Side-chain mutations in a minibinder against an ArsC family reductase

The target was an ArsC family reductase from a Gammaproteobacteria bacterium, possibly one domain of the full protein. Its binding site was largely helical, with short stretches of loop. The designs were never made or assayed, so all structures and outcomes here are computed.

Target sequence: MLTIYGIPNCDTCRKARKWLEQNSVQHQFHDVRVDGLDIETLTRWADRSDWKELLNTRSLTWRKIPQADREDIAMGSAISLMLMQPTLIKRPILECEEFIAIGFTPEQYEKLIG

Starting minibinder, 73 residues: QEEVEVTVLGVAEEGDRFNFVVEFEGRLMMLPFTKEEVDKAVGKEVDASIDYKKYRWFVYRENGKYRLRAERA

The site centered on target residues Val32 to Glu40 and Leu83 to Thr87. The starting binder met it mainly with three β-strands, the third forming backbone hydrogen bonds to target Leu37 and Ile39. Each variant was compared with the template, the best design up to that point. Mutations always refer to the binder.

R27Y was predicted to be deleterious. Binder Arg27, on the third strand, had formed a salt bridge with target Asp38, whereas tyrosine offered only a hydrogen bond. The loss of charge pairing probably accounted for the decline.

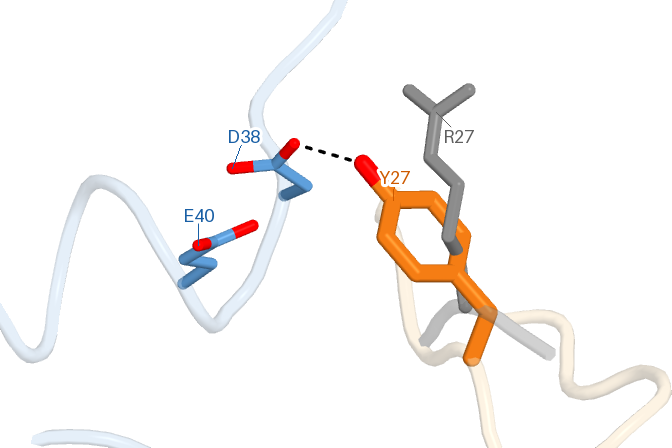
R27Y beside target Asp38 and Glu40, with the old side chain in gray, the new one in orange and target residues in blue. Each close-up shows one of several predicted models, with close polar atoms joined by dashes; the description keeps to bonds found in a majority of the models.

For P32W, the prediction was strongly deleterious. Binder Pro32, further along that strand, had rested against target Arg33, Val34 and Gly36. Tryptophan gave no reliable model of the complex, suggesting that its indole was too large for a spot occupied by proline's compact ring.

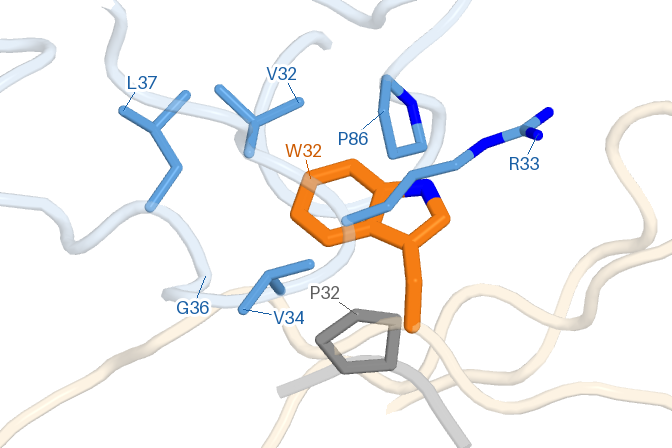
P32W with target Val32, Arg33, Val34, Gly36, Leu37 and Pro86.

M30L was predicted to be highly deleterious. Binder Met30, also on the third strand, had packed against target Gly36, Leu83 and Pro86 while its backbone hydrogen-bonded to Leu37. Leucine is similarly hydrophobic but shorter and branched, and the binder could no longer be placed with confidence. Shape therefore appeared to matter here.

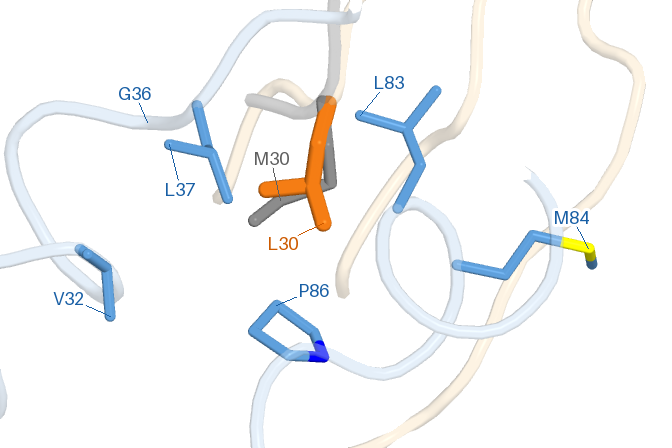
M30L among target Val32, Gly36, Leu37, Leu83, Met84 and Pro86.

A strongly deleterious effect was also predicted for M30V, and the binding mode was again uncertain. Valine branches next to the backbone and probably lacked methionine's reach toward target Leu83 and Pro86.

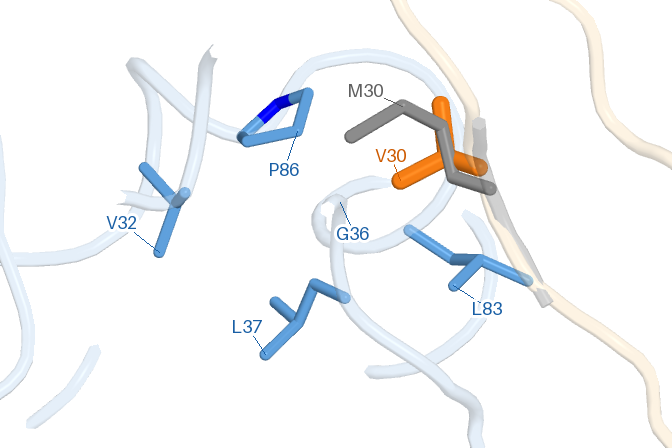
M30V with target Val32, Gly36, Leu37, Leu83 and Pro86.

R27E was predicted to be severely deleterious. It replaced the salt-bridge partner of target Asp38 with another negative charge, and no dependable complex emerged. Repulsion would explain why glutamate fared worse than uncharged tyrosine.

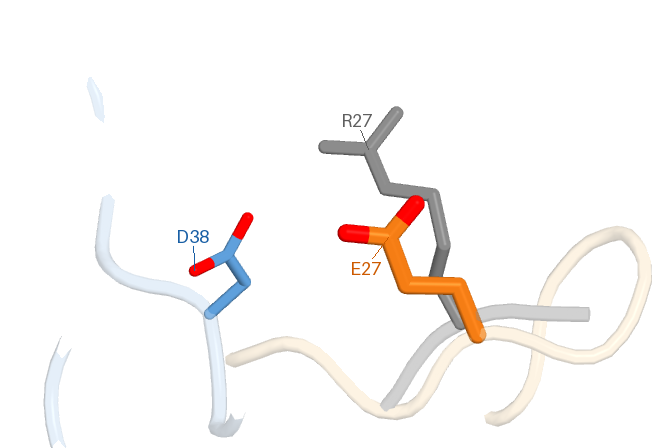
R27E near target Asp38.

The E14Q variant was predicted to be deleterious. Binder Glu14, on the first strand, had lain against target Gln85 and Thr87, hydrogen-bonding to both the side chain and the backbone of Thr87. Glutamine kept the packing and the side-chain bond but lost the backbone bond, and binder Arg17 lost its contacts with target Arg33. An amide may have been a poorer acceptor here than a carboxylate.

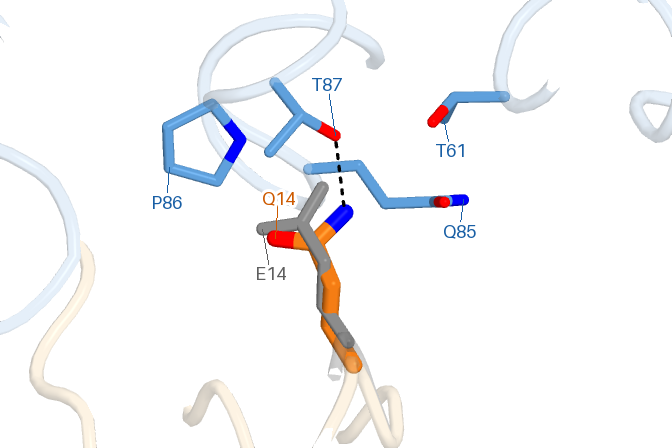
E14Q with target Thr61, Gln85, Pro86 and Thr87.

L28F was likewise predicted to be deleterious. Binder Leu28, on the third strand, had made a backbone hydrogen bond to target Ile39 and packed against Ile39 and Leu83. Phenylalanine retained both Ile39 interactions but no longer met Leu83, perhaps because its rigid ring fitted poorly between the two.

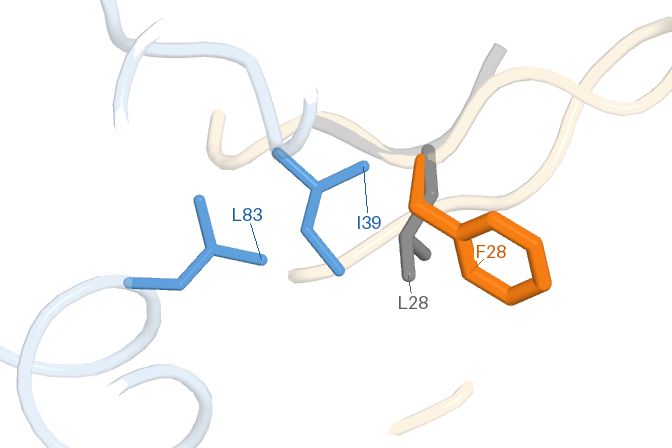
L28F beside target Ile39 and Leu83.

The predicted effect of E13F was deleterious. Binder Glu13, on the first strand, had only grazed target Gln85, and phenylalanine made no persistent contact with the target. So small a change in contacts did not explain the result.

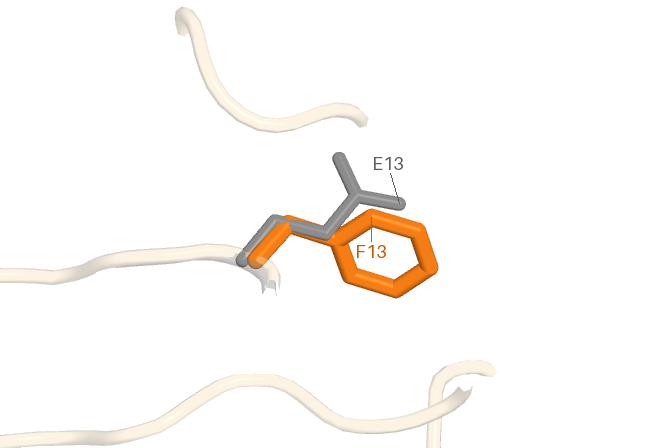
E13F, with no target residue near enough to be drawn.

M30W was predicted to be strongly deleterious and left the binder without a well-defined position. The space that methionine had filled between target Gly36, Leu83 and Pro86 seemed no better suited to a bulky ring system than to shorter, branched chains.

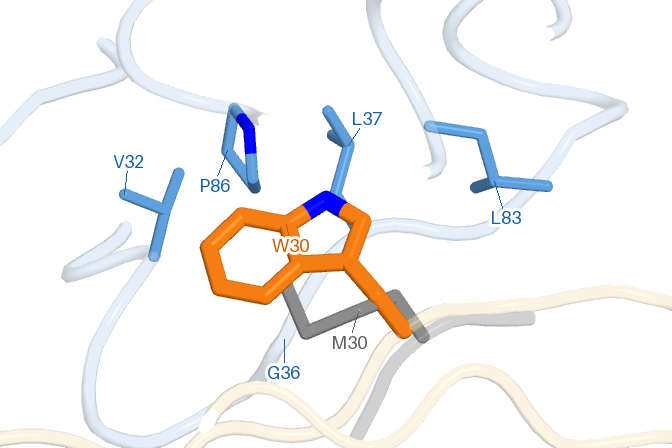
M30W with target Val32, Gly36, Leu37, Leu83 and Pro86.

Y66W was predicted to be beneficial, and this variant became the template. Binder position 66 lay on the fifth strand at the edge of the interface, where tyrosine and tryptophan alike made only glancing contact with target Asp35. The contacts thus offered no clear reason for the gain.

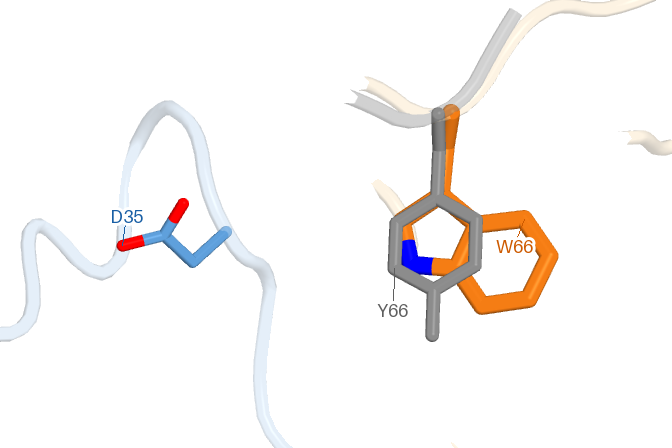
Y66W near target Asp35.

On the Y66W template, L28K was predicted to be neutral and was not carried forward. Lysine preserved the backbone hydrogen bond to target Ile39 and the packing against Ile39 and Leu83. Its flexible hydrocarbon stem presumably stood in for leucine in a way that phenylalanine's ring could not.

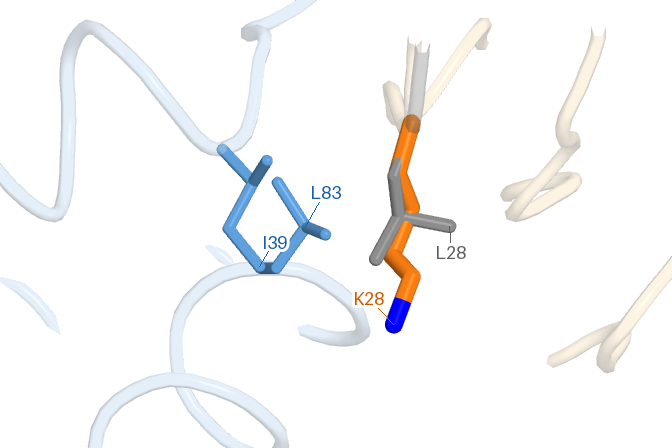
L28K beside target Ile39 and Leu83.

The prediction for M30F was highly deleterious, with no trustworthy arrangement of the two proteins. As smaller, similarly sized and larger hydrophobic residues had all fared badly, the surface formed by target Gly36, Leu83 and Pro86 appeared to need methionine's long, unbranched chain.

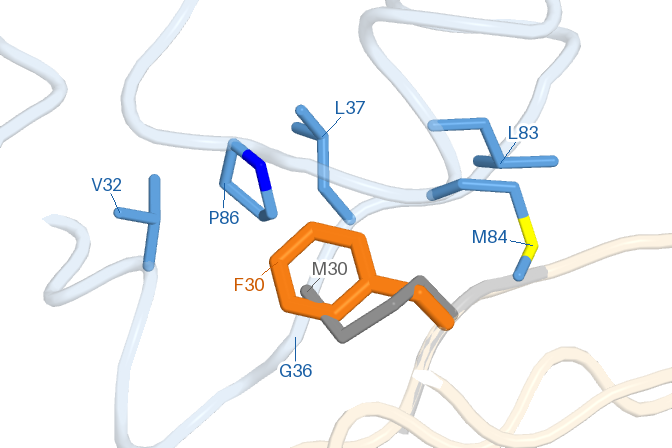
M30F among target Val32, Gly36, Leu37, Leu83, Met84 and Pro86.

E14A was predicted to be strongly deleterious. In this template, binder Glu14 made a hydrogen bond from its backbone to target Arg33, in addition to its contacts with Gln85 and Thr87. Alanine retained only a faint contact with Gln85. Binder Asp16 and Arg17 also lost their salt bridge and hydrogen bond, respectively, to target Arg33, and binder Met30 lost its packing against Gly36. A salt bridge between binder Arg27 and target Asp38 reappeared but did not compensate. The spread of these losses suggested that Glu14 helped to seat the whole binder.

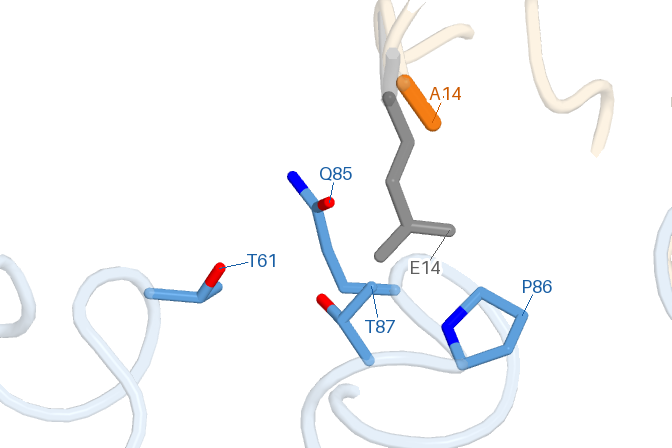
E14A with target Thr61, Gln85, Pro86 and Thr87.

E14D was predicted to be deleterious. Aspartate kept the backbone hydrogen bond to target Arg33 and formed a salt bridge with it, but lost the packing and hydrogen bonds at Gln85 and Thr87. One methylene shorter, it probably could not reach them. Together with the glutamine and alanine variants, this implied that both length and charge mattered.

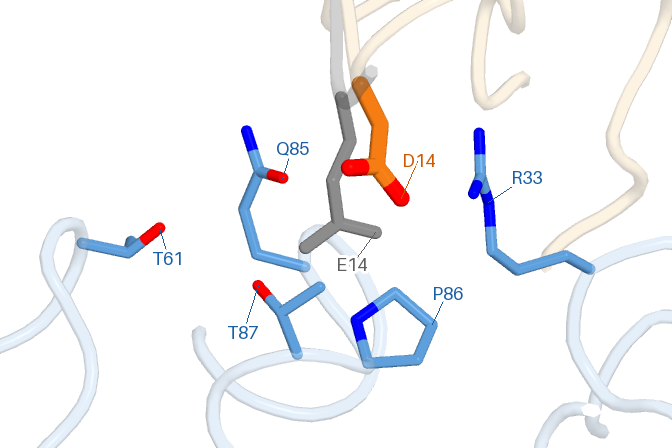
E14D with target Arg33, Thr61, Gln85, Pro86 and Thr87.

A severely deleterious outcome was predicted for V21D. Binder Val21, on the second strand, had packed against target Met84, and with aspartate the complex could not be modeled reliably. Burying a carboxylate against a nonpolar side chain was the likely cost, although aspartate also suits β-strands poorly.

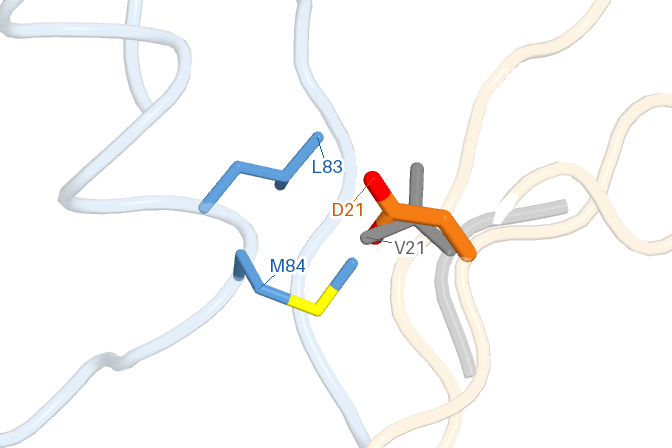
V21D beside target Leu83 and Met84.

R17Y was predicted to be beneficial and was retained. Binder Arg17, on the second strand, had packed against target Arg33 and hydrogen-bonded to its backbone, bringing two positive charges close together. Tyrosine gave up the hydrogen bond but kept the packing without the like charge. Elsewhere, binder Arg61 gained a salt bridge with target Asp35, and binder Trp66 now packed against that residue. Three binder-to-target contacts were lost: the Asp16 salt bridge to Arg33, and the packing of Leu28 on Leu83 and of Pro32 on Val34. Relief of repulsion and closer engagement of Asp35 plausibly outweighed these losses.

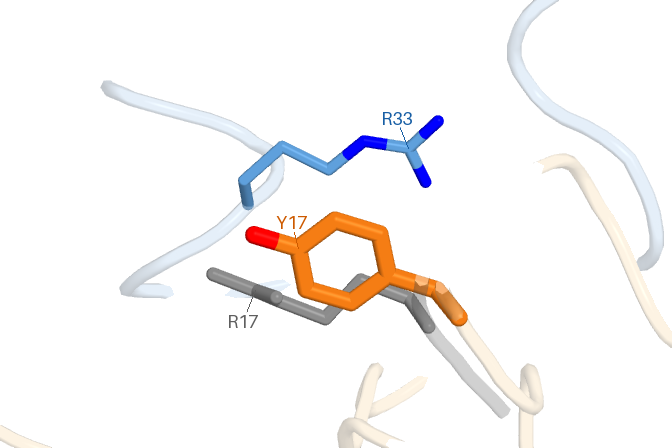
R17Y against target Arg33.

The best design overall was R17Y/Y66W, which was predicted to be far better than the starting binder and had a confidently modeled interface.

Final sequence: QEEVEVTVLGVAEEGDYFNFVVEFEGRLMMLPFTKEEVDKAVGKEVDASIDYKKYRWFVYRENGKWRLRAERA

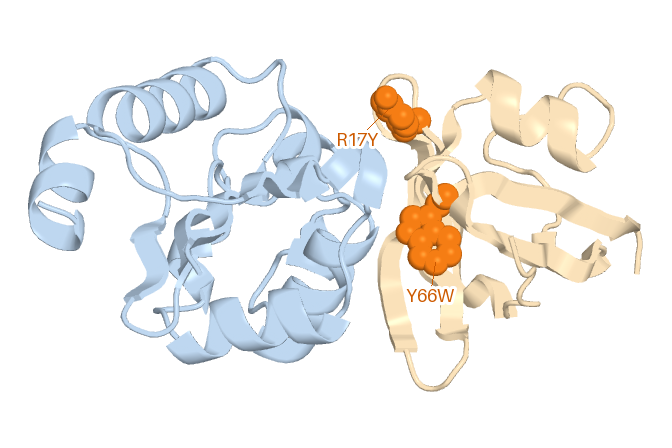
The final complex, with the target in pale blue, the binder in pale orange and the R17Y/Y66W side chains as orange spheres.

For this target, the predictions favored a binder strand that hydrogen-bonded to the backbone of target Leu37 and Ile39. Along it, they favored methionine at binder position 30, compact proline at 32, and a nonaromatic chain such as leucine or lysine at 28. Binder Val21 supplied a nonpolar partner for target Met84, while Glu14 had the length and charge to engage target Gln85, Thr87 and, in the final model, Arg33. Tyrosine was preferred to arginine at binder position 17, facing target Arg33, and tryptophan to tyrosine at 66, beside target Asp35. Arginine was the best residue tried at binder position 27, although its salt bridge was absent from the final model. The predictions argued against branched or aromatic residues at binder position 30, bulk at 32, phenylalanine at 13 or 28, a shortened or uncharged side chain at 14, and acidic residues at 21 or 27.